Scientist: The target is diacylglycerol kinase from Gammaproteobacteria: MATNLWTPQPKPLHPNQEIFAMIKSANIRWGVGFVMLASALTLTLFGMSQSQVASVNESHDEHEHSKHREYRSDKQGRMDYQQECGGCHLAYPARMLPAVSWATMMSNLSDHFGENAELPAPQVAIIARYLVTHSAQPGDRVLRRSTQTAPLRITELPYFIRQHDEIPMRMVKDNPEVGGFSNCNACHQNAATGDFDEDRVSIPGYGRQHF

The starting minibinder is: DEFLEFLKSFFEFFEKHLKALEKAFLAPLRSPDDSDDTDKQIIRIFSIIQTYQKVLKFLKKLIEEAEQ

Colleague: Every structure and every effect on binding we discuss comes from computational prediction, with nothing measured in a laboratory.

Scientist: Does Phe3→Glu/Asp34→Thr in the binder weaken or strengthen binding?

Colleague: It strengthens predicted binding, so this mutant becomes the reference, our best design so far. In the binder's loop, Asp34 makes a backbone hydrogen bond to target Arg72, whereas Thr34 rests against target Arg69, Glu70, Ser73 and Arg129. In the first helix, Glu3 grazes target Ile28, where Phe3 has no stable partner. The binder also shifts, rearranging that helix's contacts, so neither substitution can take sole credit.

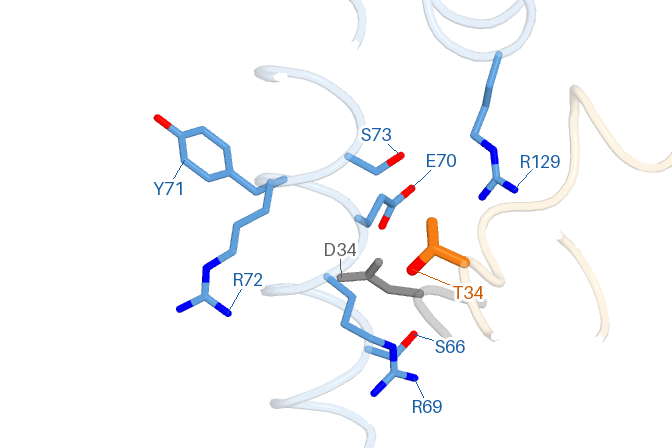
Asp34→Thr is shown near target Arg69, Glu70, Arg72, Ser73 and Arg129, with the old side chain gray, the new one orange and target residues blue. Throughout, dashed lines are the polar contacts of just the one model drawn; the text follows the consensus of the predictions, so the two can differ.

Scientist: True or false: compared with the reference, Phe10→Leu/Leu29→Asn/Gln41→Asn/Ile48→Lys changes binding very little.

Colleague: False; predicted binding deteriorates sharply, and the reference stays. The mutant cannot be placed reliably on the target. In the reference, binder Leu29 sits against target Ala128, Arg129 and Val132, and binder Ile48 against target Thr42 and Leu45. Making both polar plausibly removes hydrophobic packing from both helices, though the other substitutions may contribute.

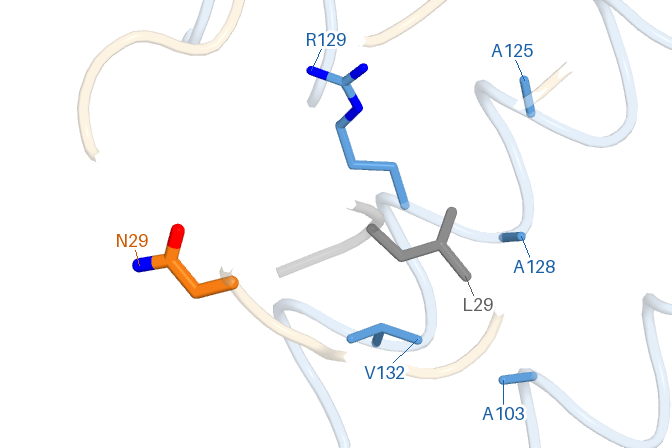
Leu29→Asn is overlaid on the reference pose beside target Ala128, Arg129 and Val132.

Scientist: Would Glu15→Thr/Phe25→Trp/Thr34→Asp/Val55→Ile be worth keeping?

Colleague: Yes, modelled binding improves, and all four carry forward. Phe25, in the binder's first helix, contacts target Ala103 and Ser107; the larger tryptophan also reaches Met106, Val124 and Ala128, and probably fills that surface better. Binder Ile55 adds target Ala38 to valine's contact with Val35. The restored Asp34 trades threonine's broader packing for hydrogen bonds to target Arg72, while binder position 15 stays unengaged. Their separate contributions are unknown.

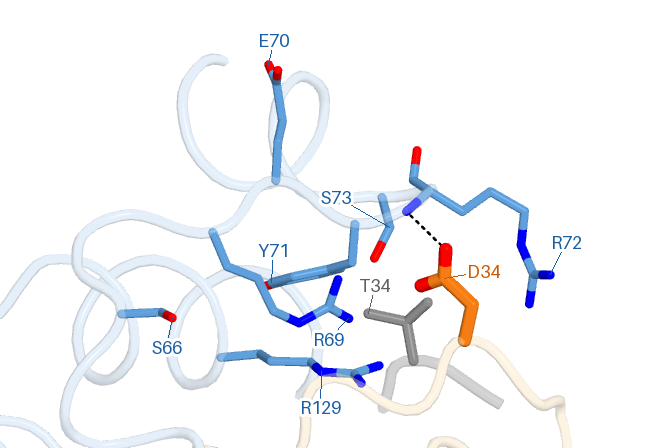
Thr34→Asp is shown with target Tyr71, Arg72, Ser73 and Arg129.

Scientist: Is binding better after Phe6→Leu/Leu21→Tyr/Tyr52→His/Leu62→Phe, or not?

Colleague: Not better; it is predicted to be about the same, so the reference stands. Binder Leu6 has less contact with target Val32, and Tyr21 meets target Phe46 just as leucine does. His52 stays against target Thr42 but lacks tyrosine's hydrogen bond, suggesting that bond is dispensable. Phe62 remains beside target Gly31 and exchanges Ile28 for Asn27.

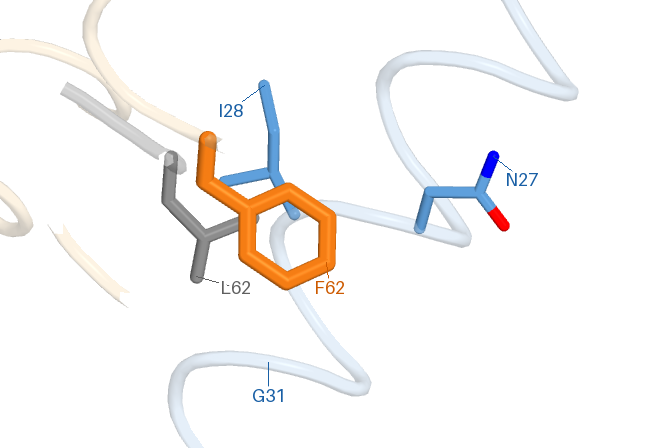
Leu62→Phe is shown beside target Asn27, Ile28 and Gly31.

Scientist: Does His17→Gln/Glu22→Ile compromise recognition of the target?

Colleague: No, predicted recognition improves, and this is the new reference. In the binder's first helix, Glu22 only brushes target Ser107, but Ile22 settles against Ala103, Thr104 and Ser107. A branched hydrophobic side chain probably suits these small, uncharged residues better than a carboxylate. Gln17 has less contact with target Leu43 than histidine does. The pose also moves, and binder Gln50 gains a hydrogen bond to the target's Ser107 backbone, so the credit belongs to the pair.

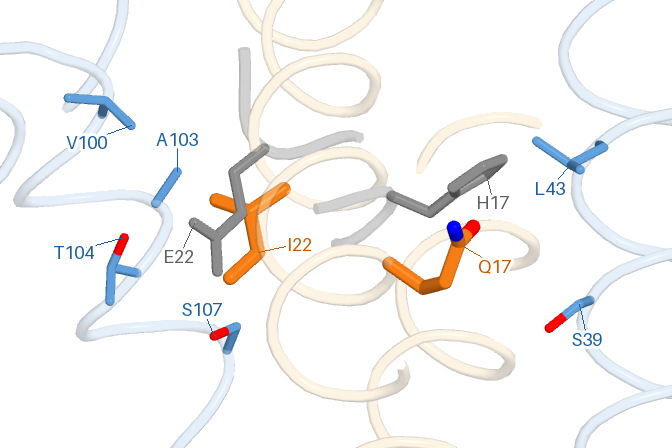
Glu22→Ile and His17→Gln are shown with target Leu43, Ala103, Thr104 and Ser107.

Scientist: Does Phe6→Arg/Ile22→Arg/Leu29→Phe/Pro32→Ile weaken or strengthen binding?

Colleague: It greatly weakens predicted binding and is dropped. Binder Arg22 keeps target Thr104 and hydrogen bonds to Ser107, but loses Ala103. Phe29 has the same partners as leucine, Arg6 loses a light contact with target Val32, and Ile32 grazes target Val56 instead of Tyr71 and Arg129. The binder shifts, and its loop loses backbone bonds to target Arg129. Charge at 22 or bulk at 29 may spoil the fit, but neither is isolated.

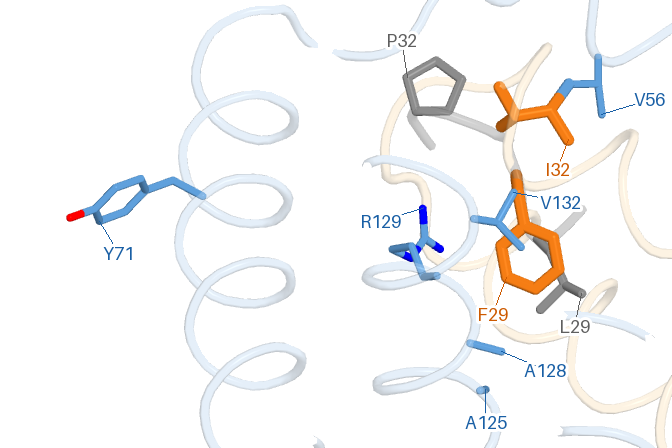
Leu29→Phe and Pro32→Ile are shown with target Val56, Tyr71, Ala128, Arg129 and Val132.

Scientist: True or false: Gln41→Glu/Gln53→Leu makes little difference to binding.

Colleague: True, according to the prediction, and the reference is unchanged. In the binder's second helix, Leu53 keeps glutamine's contact with target Asn108 but cannot make its hydrogen bonds to Ser107. Glu41 gives up faint contacts with target Ser49 and Gln50. Those hydrogen bonds may add little, as often happens when water competes for the same groups.

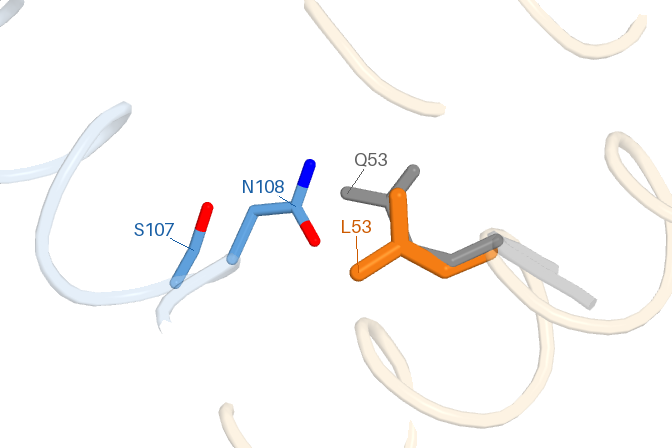
Gln53→Leu is shown next to target Ser107 and Asn108.

Scientist: If Arg44→Glu/Phe46→Tyr were adopted, would it be worth keeping?

Colleague: Not especially; computed binding barely changes, and it is set aside. Binder Tyr46 lies against target Ala121 and Val124 as phenylalanine does, despite a shift in pose, so either ring seems to serve. Reversing the charge at binder position 44 removes only a glancing contact with target Leu45.

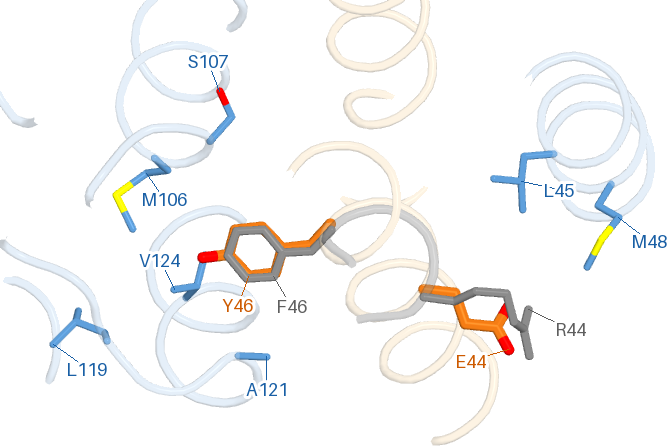
Phe46→Tyr and Arg44→Glu are shown with target Leu45, Ala121 and Val124.

Scientist: Is binding better after Phe10→Val/Gln17→Leu/Trp25→Thr/Arg30→Phe?

Colleague: No, it is predicted to be much worse, so we keep the reference. Binder Trp25 spans target Ala103, Met106, Ser107, Val124 and Ala128, whereas Thr25 hardly reaches Ala103. Losing that ring is a likely cause, although the pose and other contacts change too. Binder Phe30 loses a backbone bond to target Tyr71 while gaining Ala99, Val10 leaves target Val32, and Leu17 fits more closely against target Leu43.

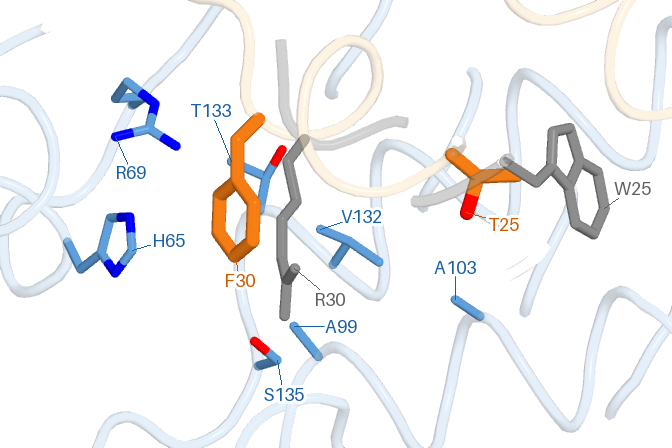
Arg30→Phe and Trp25→Thr are shown with target Arg69, Ala99, Ala103 and Val132.

Scientist: Does Leu29→Tyr/Asp33→Asn/Gln41→Trp/Gln53→Asp compromise recognition?

Colleague: Yes, predicted recognition suffers severely, and nothing carries forward. No dependable pose emerges, so the new contacts are unknown. Tyrosine may be too large for binder Leu29's place against target Ala128, Arg129 and Val132. However, the mutant also replaces binder Asp33, whose backbone bonds to target Arg129, and glutamines near target Ser49 and Ser107.

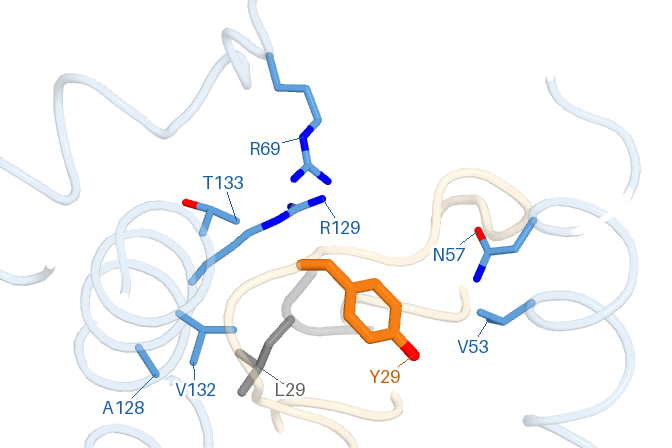
Leu29→Tyr is overlaid on the reference pose near target Ala128, Arg129, Val132 and Thr133.

Scientist: Does Phe10→Ala/Asp34→Ile weaken or strengthen binding?

Colleague: Neither; modelled binding is about steady, and the reference remains. Binder Asp34 forms salt bridges with target Arg72 and Arg129. Ile34 instead lies against target Arg69, Glu70, Ser73 and Arg129, with a backbone bond to Arg69. That may offset both the lost salt bridges and the lost backbone bonds from binder Ser31 and Asp33 to target Arg129. Ala10 retains only a trace of phenylalanine's contact with target Val32.

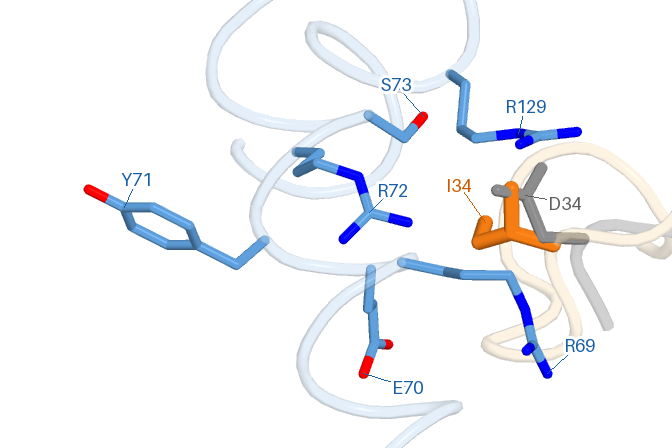
Asp34→Ile is shown among target Arg69, Glu70, Arg72, Ser73 and Arg129.

Scientist: True or false: Phe13→Glu/Trp25→Gln/Asp34→Asn/Leu62→Phe changes binding very little.

Colleague: False; expected binding falls steeply, and the reference holds. There is no trustworthy pose to inspect. Glutamine probably cannot replace binder Trp25's broad packing around target Met106 and Val124. Asn34 cannot form salt bridges, but neither can the tolerated isoleucine. In the reference, binder Phe13 only skims target Ser39 and Leu62 has no lasting contact, so position 25 is the leading suspect, though unproven.

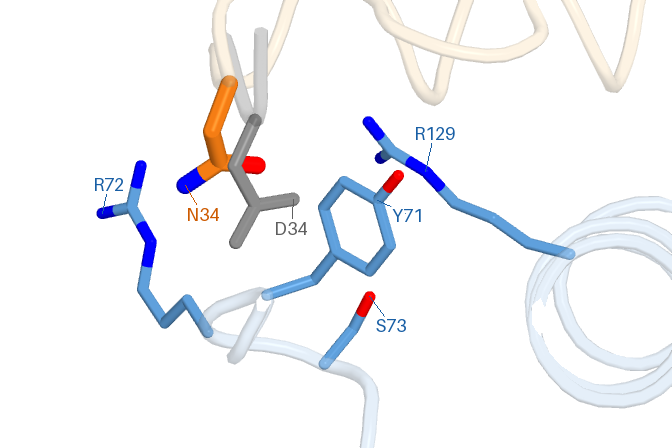
Asp34→Asn is overlaid on the reference pose beside target Tyr71, Arg72, Ser73 and Arg129.

Scientist: Would Leu29→Glu/Ile45→Leu be worth adopting?

Colleague: No, predicted binding declines drastically, and the mutant finds no reliable placement. Glutamate at binder position 29 would put a charge against target Ala128 and Val132, a cost that nearby Arg129 may not repay. The other substitution is conservative, though it could disturb binder Ile45's fit against target Phe46.

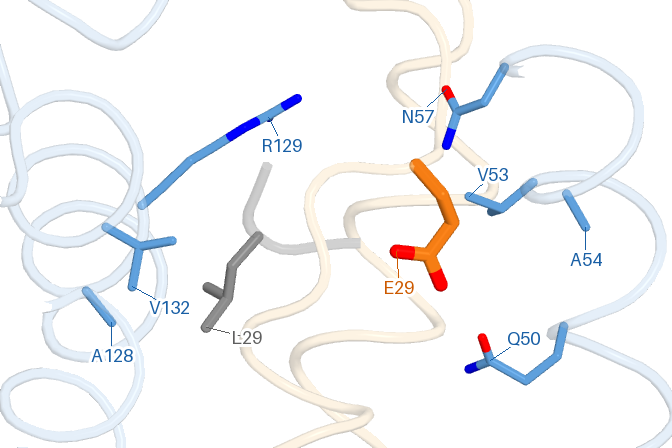
Leu29→Glu is overlaid on the reference pose with target Ala128, Arg129 and Val132.

Scientist: Is binding better after Phe10→Ala/Phe14→Val, or not?

Colleague: Not better; the prediction is essentially unchanged, and the reference stays. Binder Ala10 loses phenylalanine's contact with target Val32, and Val14 only brushes Val35, where Phe14 rests. These rings early in the first helix appear to contribute little, although a new backbone bond from binder Pro32 to target Arg69 could mask a loss.

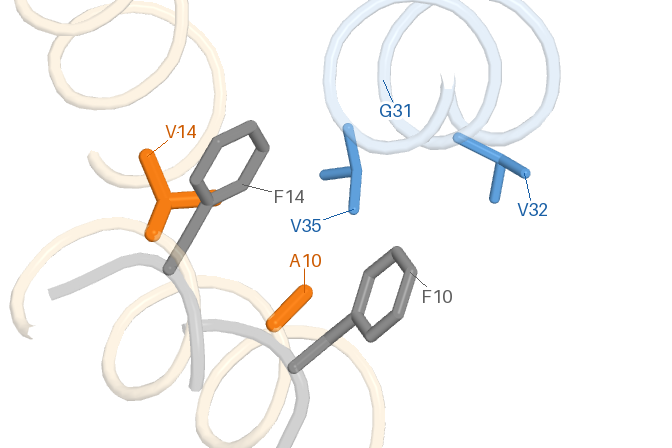
Phe10→Ala and Phe14→Val are shown with target Gly31, Val32 and Val35.

Scientist: Does Ile42→Tyr/Thr51→Trp compromise recognition?

Colleague: Yes, predicted recognition is poorer, and the pair is not kept. In the binder's second helix, Tyr42 retains target Ala125 and adds packing and a hydrogen bond with Arg129. Trp51 reaches target Phe34 and Ala38, where threonine has no stable partner. These gains don't explain the decline. Binder Trp25 does lose target Val124, so the added bulk may disturb existing packing.

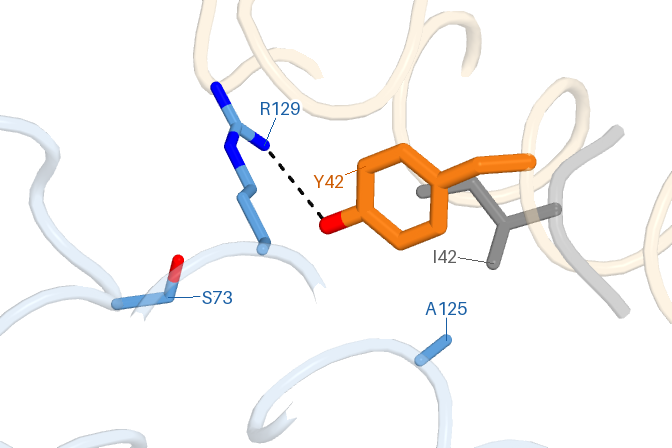
Ile42→Tyr is shown with target Ser73, Ala125 and Arg129.

Scientist: Which design is best overall?

Colleague: The one carrying Phe3→Glu/Glu15→Thr/His17→Gln/Glu22→Ile/Phe25→Trp/Val55→Ile, with Asp34 restored. It is predicted to bind far better than the start, with a confidently modelled interface. Its sequence is: DEELEFLKSFFEFFTKQLKALIKAWLAPLRSPDDSDDTDKQIIRIFSIIQTYQKILKFLKKLIEEAEQ

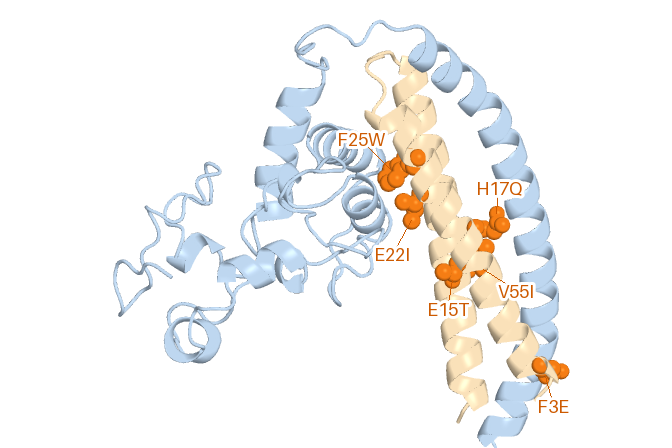
The final complex is shown with the target pale blue, the binder pale orange and side chains that differ from the start as orange spheres.

Scientist: What does this target want from a binder?

Colleague: The predictions favor hydrophobic packing from the late part of the binder's first helix: Ile22 against target Ala103, Thr104 and Ser107, a large aromatic Trp25 reaching target Met106, Val124 and Ala128, and Leu29 against target Ala128, Arg129 and Val132. Every large loss includes a substitution at 25 or 29, though always alongside others.

Around that core, they favor keeping the binder's Ile42 against target Ala125, and accept phenylalanine or tyrosine at binder position 46. The binder's loop can meet the target's arginines through either aspartate's charge or a branched side chain's packing at 34. Binder positions 10, 14 and 44 appear forgiving.

The predictions argue against charge at binder position 22, smaller polar residues at 25, and polar or aromatic residues at 29. They also disfavor enlarging 42 and 51 together, even though that adds contacts.